# Fitting a minibinder to the sheet of a bacterial YceI family protein

This site on a bacterial YceI family protein poses a mixed chemical problem. Its β-strands offer backbone groups for hydrogen bonding, but their few hydrophobic side chains lie among acids, bases and hydroxyls, which are costly to strip of water unless they find new partners. Nothing here was made or tested, and all structures and binding effects are predictions.

Target sequence: MSLVDSSISPRTSRFITVDVFTSGYRAVGKVGVTSHGAMGMMNDSTHSSLDMNDARMARLLMPTKLVDHFEVIRMMKKQVHAMCLSRQEDLGPHAIVRGGYLSTVEHKIRLTTQMFEIEGVMELPGRFDFTALITEGTREFIPIFNATLTAILIPNLKVESAGILINRKTVDIMALLTHRVKPES

Starting binder, 88 residues: GILALYPNDDYDFDFDDTTPIKNKGMRYIVDPPEDMDEDEEEEWLEDVFDLFVSIFEVFLSDVEDEDEVEEALDEMEEAFEEEVEELR

Predicted starting complex, target first:
Amino acid sequence: MSLVDSSISPRTSRFITVDVFTSGYRAVGKVGVTSHGAMGMMNDSTHSSLDMNDARMARLLMPTKLVDHFEVIRMMKKQVHAMCLSRQEDLGPHAIVRGGYLSTVEHKIRLTTQMFEIEGVMELPGRFDFTALITEGTREFIPIFNATLTAILIPNLKVESAGILINRKTVDIMALLTHRVKPES
Amino acid sequence: GILALYPNDDYDFDFDDTTPIKNKGMRYIVDPPEDMDEDEEEEWLEDVFDLFVSIFEVFLSDVEDEDEVEEALDEMEEAFEEEVEELR
Repeated sequence: MSLVDSSISPRTSRFITVDVFTSGYRAVGKVGVTSHGAMGMMNDSTHSSLDMNDARMARLLMPTKLVDHFEVIRMMKKQVHAMCLSRQEDLGPHAIVRGGYLSTVEHKIRLTTQMFEIEGVMELPGRFDFTALITEGTREFIPIFNATLTAILIPNLKVESAGILINRKTVDIMALLTHRVKPES
Repeated sequence: GILALYPNDDYDFDFDDTTPIKNKGMRYIVDPPEDMDEDEEEEWLEDVFDLFVSIFEVFLSDVEDEDEVEEALDEMEEAFEEEVEELR
């Protein structure tokens, strides 16, 4: 064997554990990432899909009943609402955008898609700017730290995660938790 | 009550719904549906256990020693049975 060609995908450097949520299914398994982590993989515009190894699938409406187990599945990135990670470092080295600054500001947020409610923290170089993140941002997937995901139609299931990647194109509501009005008493 | 699975970096786990997640961890929290009879509860508990096993097996997939994997899964089954007994 003379040389390893690029078709063998030298870009994959390790596999990480993820739990991925679409409008109809959840799938837990292993995905291959480069040194750029899950952020790099999900935001790589040259690939419209991701492969998940050892994928265990359940219908979202019956999330405790496993439907299938495949050695590999392919998922369309644009259909993914959320990808839950087991470690913040799996996001990759550029998950936090510093904009030339040494520190960031934490913003506690609540967002929703048609199927999920997510609360957690965004770390940004400055003030929170919905338009810059959701409307005009270049990253299709944005990281929410120390987050909780709840399925709207089945609130009995929650996933708490060190980091969740959210598909910004699936977000329908976003708010700062500091603006939440407390109920009386 | 609440059933929760919290796998960790050391290829171990905890059934703990209260310890805060920090910069690592993924925890699954499952509340029982209301108004289950005994047969429905048994099926639900079996489904939850199967879910927890399937998740934990993904975390264990990096462990090369098959005996360590089997021991970890046996430990989880015993702990799950204890957790279920505490709910009753």

In the starting model, binder residues 25–31 ran alongside target residues 156–162, extending the sheet, while the binder's first helix lay across target V28, K30, R56 and T64. Every mutation was in the binder, and each mutant was compared with the current lead, initially the starting design.

## The helix and the paired strand

D9T, L51R, E57A and V58Y together were predicted to impair binding severely. The model could not place this mutant reliably. V58 had nestled among target T17, V28, G29, K30 and R56, where tyrosine may be too bulky, and alanine could not keep E57's salt bridge to target R56.

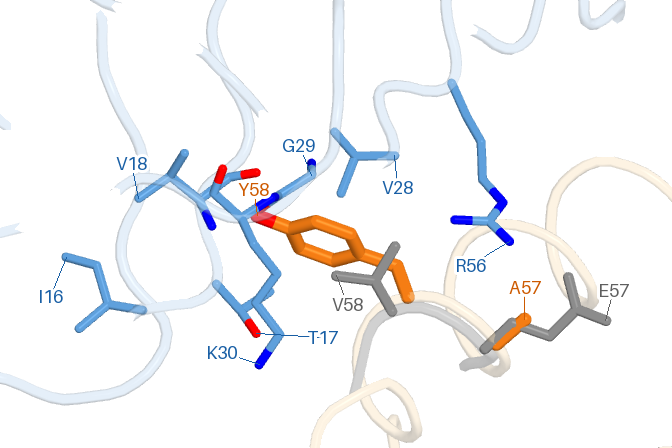
V58Y and E57A laid onto the earlier pose near target T17, V28, K30 and R56, with old side chains gray, new ones orange and target residues blue. These views use one predicted model apiece and draw its polar contacts as dashes; the text counts only contacts that most of the models share.

With G25H, R27K, V30R and I55G, the binder was far less likely to bind, by the model. Its position became uncertain. G25 had made backbone hydrogen bonds to target S86 and A162, possibly leaving little room for a side chain, and glycine at 55 could have weakened the helix.

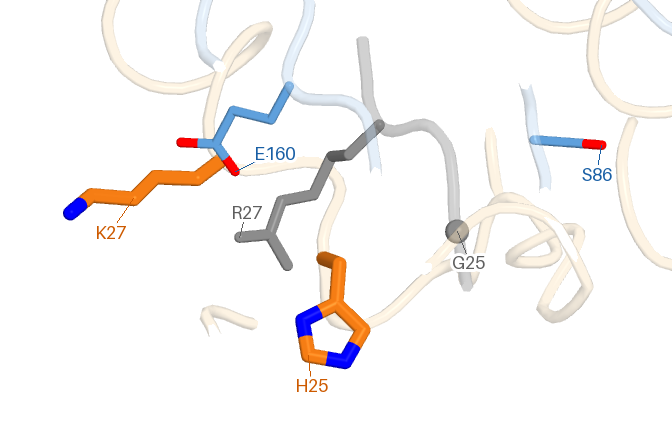
G25H and R27K overlaid on the earlier pose, with target S86 and E160.

The pair M26P and E43A was predicted to be very harmful. No dependable complex emerged. M26 had rested against target C84, L85, S86 and V159, and proline, lacking an amide hydrogen, tends to disrupt strands. Alanine also removed the charge that had paired E43 with target K65.

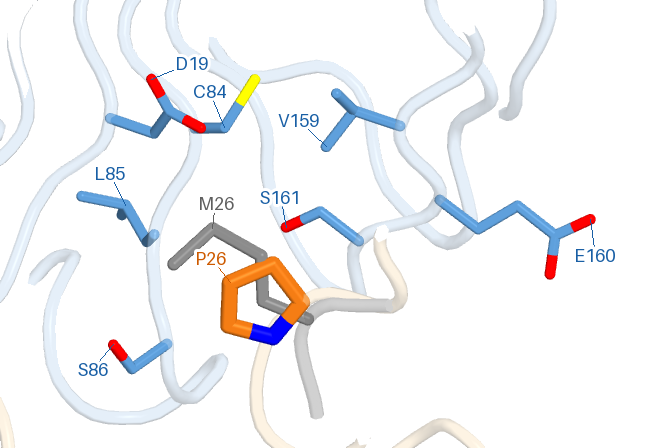
M26P with target C84, L85, S86 and V159.

Combining K24I, M26Q, R27M and L51K sharply impaired predicted binding. The docking was unresolved. Glutamine put a polar amide in M26's partly hydrophobic niche, and methionine could not reproduce R27's salt bridge to target E160. Either may have contributed.

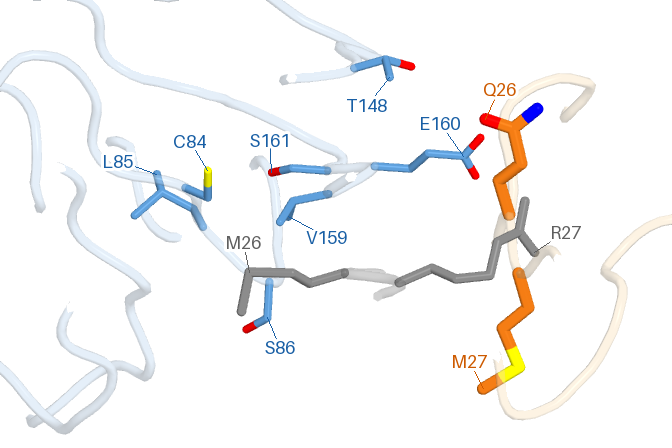
M26Q and R27M on the earlier pose, near target C84, V159 and E160.

M26D with D31S also left the binder much less likely to bind, by the model, which found no clear arrangement. A carboxylate beside target V159 would probably be costly to bury, while serine shortened a residue that had lain against target N156.

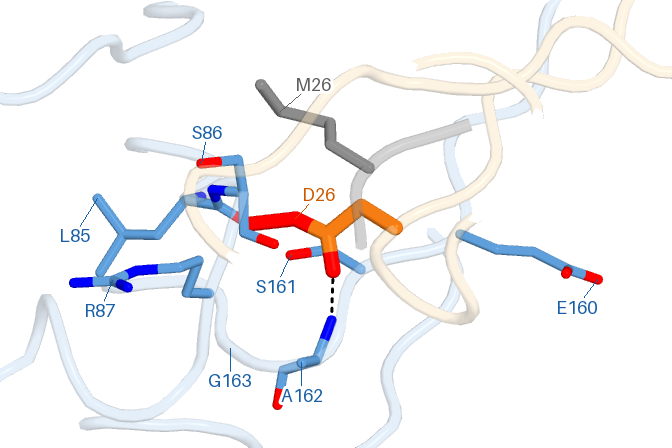
M26D with target L85, S86, E160 and S161.

## The charged rim

K22E and D62A were predicted to harm binding greatly. The complex was poorly defined. K22 had only grazed target N146 and A162, so the loss of D62's salt bridge to target K30 is the more obvious explanation, although neither mutation was tried alone.

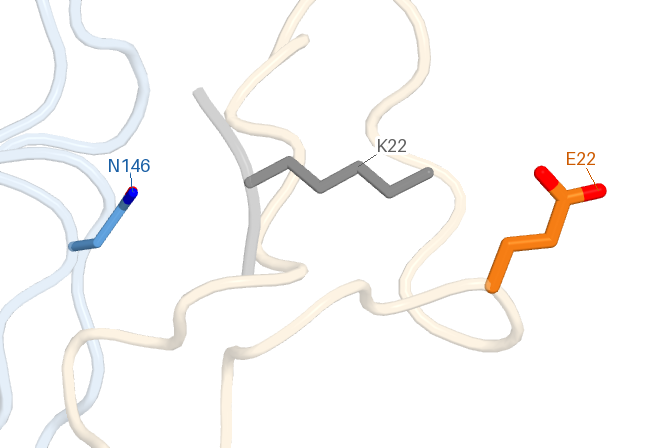
K22E superimposed on the earlier pose beside target N146.

A large predicted impairment followed R27Y, P33H, D47Q and L51E. The new contacts could not be trusted, but the mutations removed charges that had linked R27 to target E160 and D47 to target K65. L51 had leaned on target T64.

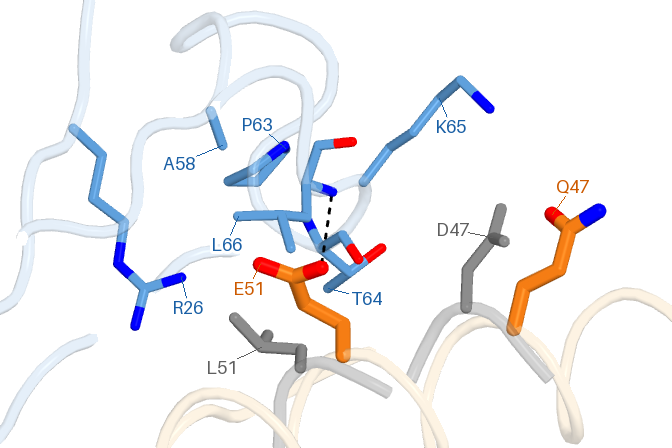
L51E and D47Q near target R26, T64, K65 and L66.

The mutant carrying N23Y, R27Y, I29L and D47I was far less likely to bind, by the model. It had no settled placement and gave up the same charge pairs. I29 had bonded through its backbone to target K158, and leucine generally favors strands less than isoleucine does.

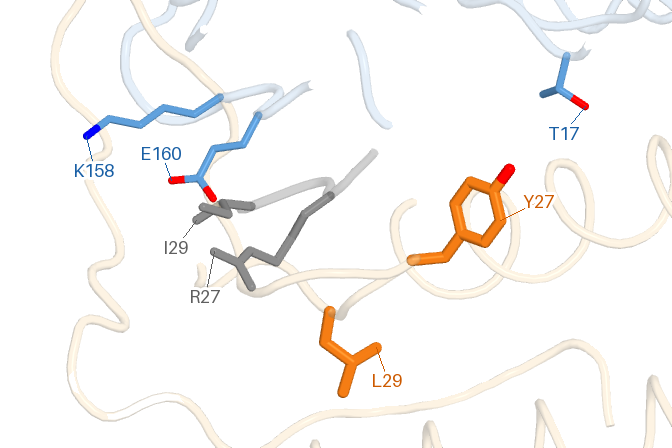
R27Y and I29L laid over the earlier pose, with target K158 and E160.

S54T plus V58R was predicted to be strongly harmful. No reliable binding geometry remained. Both original residues had touched target R56, and arginine at 58 would bring a long, positive side chain between target K30 and R56, suggesting crowding and repulsion.

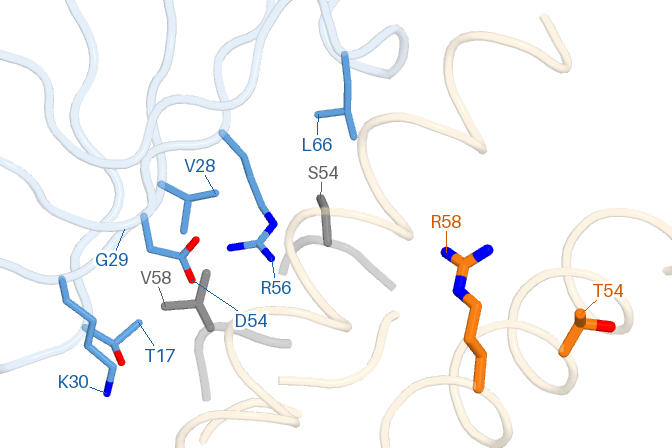
V58R and S54T on the earlier pose, among target V28, K30 and R56.

## The strand and its approach loop

M26V and S61K were predicted to impair binding greatly. The model was unsure where the binder sat. Valine suits strands but may have been too short to fill M26's niche. Alternatively, lysine may have been repelled by target K30, which S61 had just brushed.

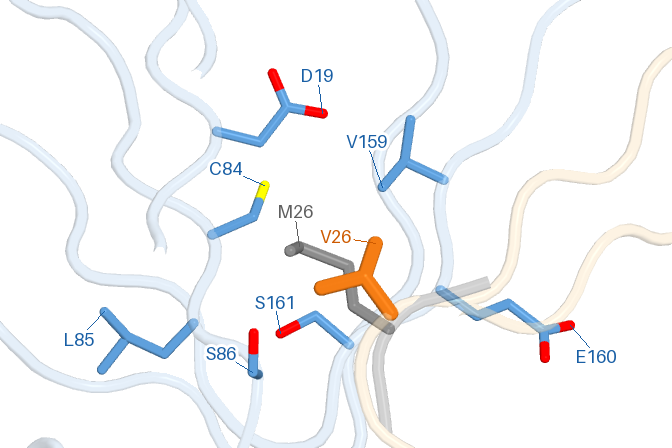
M26V with target C84, L85, S86 and V159.

P7V, N23T, K24N and M26I were predicted to improve binding greatly, and this mutant became the current lead. T23 kept the backbone hydrogen bond to target Q88, N24 still touched target R87, and position 7 remained without a steady target contact. I26 packed on target V159 but lost methionine's other contacts.

Elsewhere, binder D9 gained a hydrogen bond to target S86, though it also neared the like charge of target D90, and I29 settled against target K158. G25 lost its bond to target A162, and S54 its packing on target R56. These exchanges do not readily explain so large a gain. Isoleucine's β-branching may have steadied the strand, with more hydrophobic bulk than valine, but no mutation was isolated.

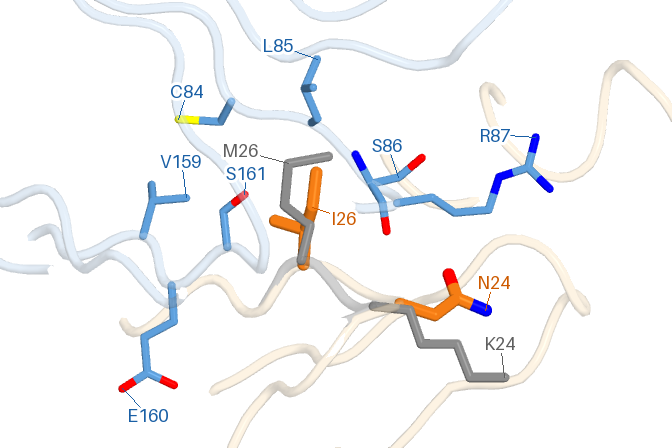
M26I and K24N with target S86, R87 and V159.

On this new lead, R27S, D31Y, S54Q and I55W were predicted to be highly harmful. The binder's placement became doubtful. Serine could not replace R27's charge pairing with target E160, and the other mutations added bulk near target N156, R56 and R26, respectively.

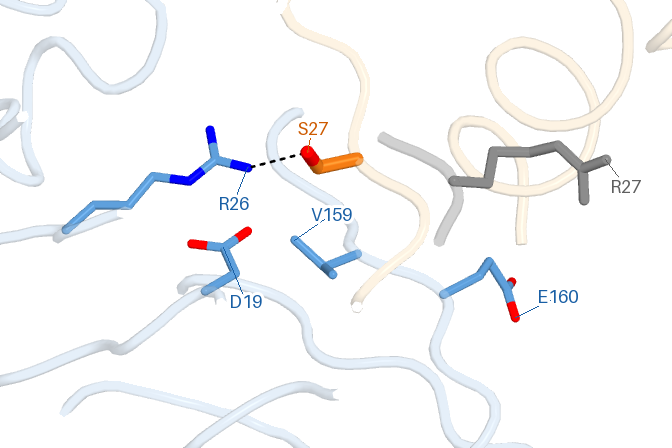
R27S with target D19, V159 and E160.

N24Q, R27Y, Y28R and D47Q made binding much less likely, by the model, and no credible complex was found. Y28 had both hydrogen-bonded to target D19 and covered target V159. Arginine might pair with the acid but would probably pack differently, and the salt bridges from binder positions 27 and 47 were again forfeited.

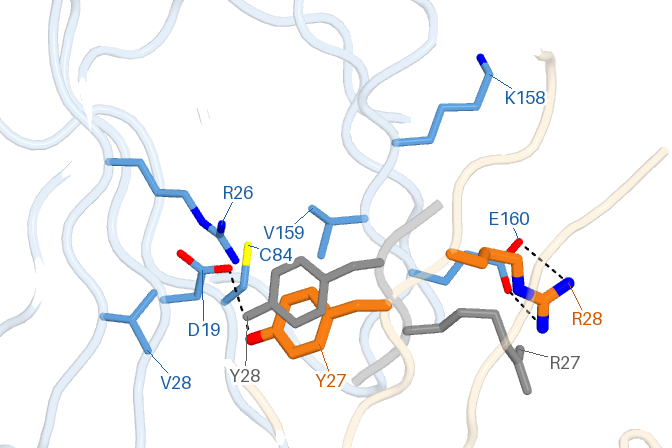
Y28R and R27Y near target D19, V159 and E160.

## The loop at position 9 and the helix flank

D9E with D47E was predicted to improve binding, and both were carried into the current lead. Each kept its charge and added a methylene. D9 had bonded to target S86 and formed a salt bridge with target R87. E9 kept the S86 bond, moved its salt bridge to target K30 and added hydrogen bonds to the side chain and backbone of target T17, while staying near target D90.

E47 traded the salt bridge with target K65 for packing against it and a hydrogen bond to target T64. Binder G25 regained its bond to target A162 and I26 reached target S161, while N24 left target R87. Longer reach plausibly helped, though the two mutations' shares are unknown.

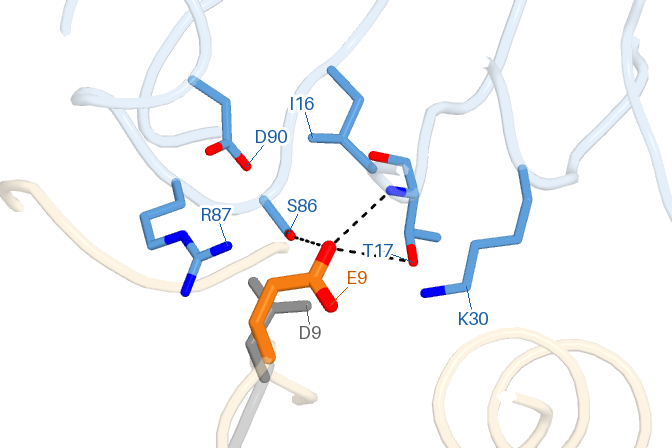
D9E among target T17, K30, S86, R87 and D90.

Predicted binding was badly impaired by E9S, I21Y, R27H and S61Q. The model gave no firm placement. Serine lacked the reach and charge with which E9 had engaged target T17 and K30, and mostly neutral histidine was probably a poor partner for target E160.

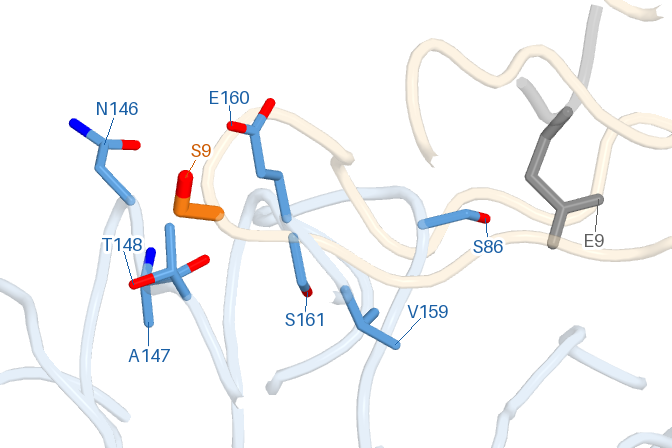
E9S laid onto the earlier pose, with target S86, V159, E160 and S161.

L5F and L51D were predicted to be harmless, leaving binding about the same, and neither was kept. Position 5 had no lasting target contact either way. D51 preserved leucine's packing on target T64 and L66 and added a salt bridge to target R26. Binder Y28 and S54 gained packing on target R26 and L66, respectively, but S54 lost a hydrogen bond to target R56, so the changes may have cancelled out.

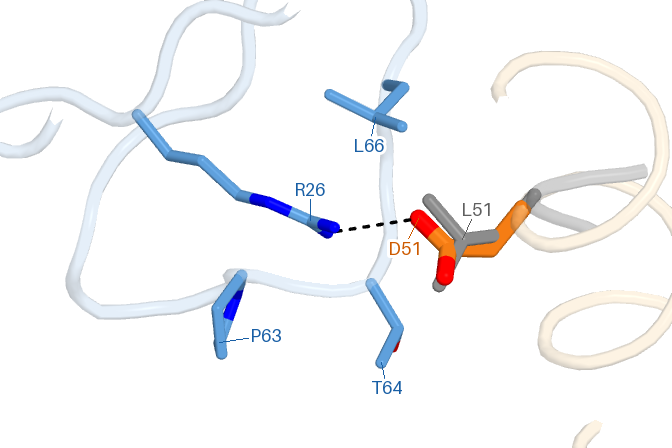
L51D with target R26, T64 and L66.

## The whole interface

The best design carried P7V, D9E, N23T, K24N, M26I and D47E. It had a confidently modelled interface and was predicted to bind far better than the start.

Final binder: GILALYVNEDYDFDFDDTTPIKTNGIRYIVDPPEDMDEDEEEEWLEEVFDLFVSIFEVFLSDVEDEDEVEEALDEMEEAFEEEVEELR

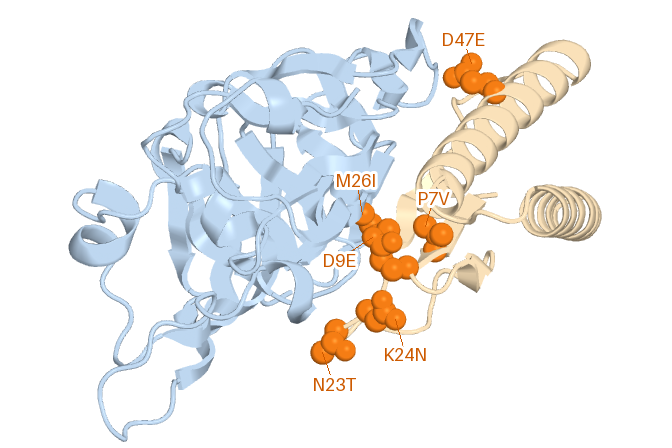
The final complex, with the target pale blue, the binder pale orange and side chains that differ from the start as orange spheres.

The predictions favor a binder that pairs its backbone with the target's 156–162 edge and with target S86 and Q88. Along that stretch, the best design had glycine at 25, isoleucine at 26 against target V159, arginine at 27 for target E160, and tyrosine at 28 for target D19 and V159.

Around the strand, they favor glutamate at binder position 9, reaching target T17, K30 and S86, and at 47, reaching target T64. The helix offered compact V58 to target V28 and G29, F59 to target T17 and S86, and the acids E57 and D62 to target R56 and K30. Position 51 accepted leucine or aspartate.

The predictions argue against proline or polar residues at 26, large side chains at 58, replacing R27, and removing the acids at 9, 47 or 62. Every mutant combined several mutations, so these cautions remain inferences about individual positions.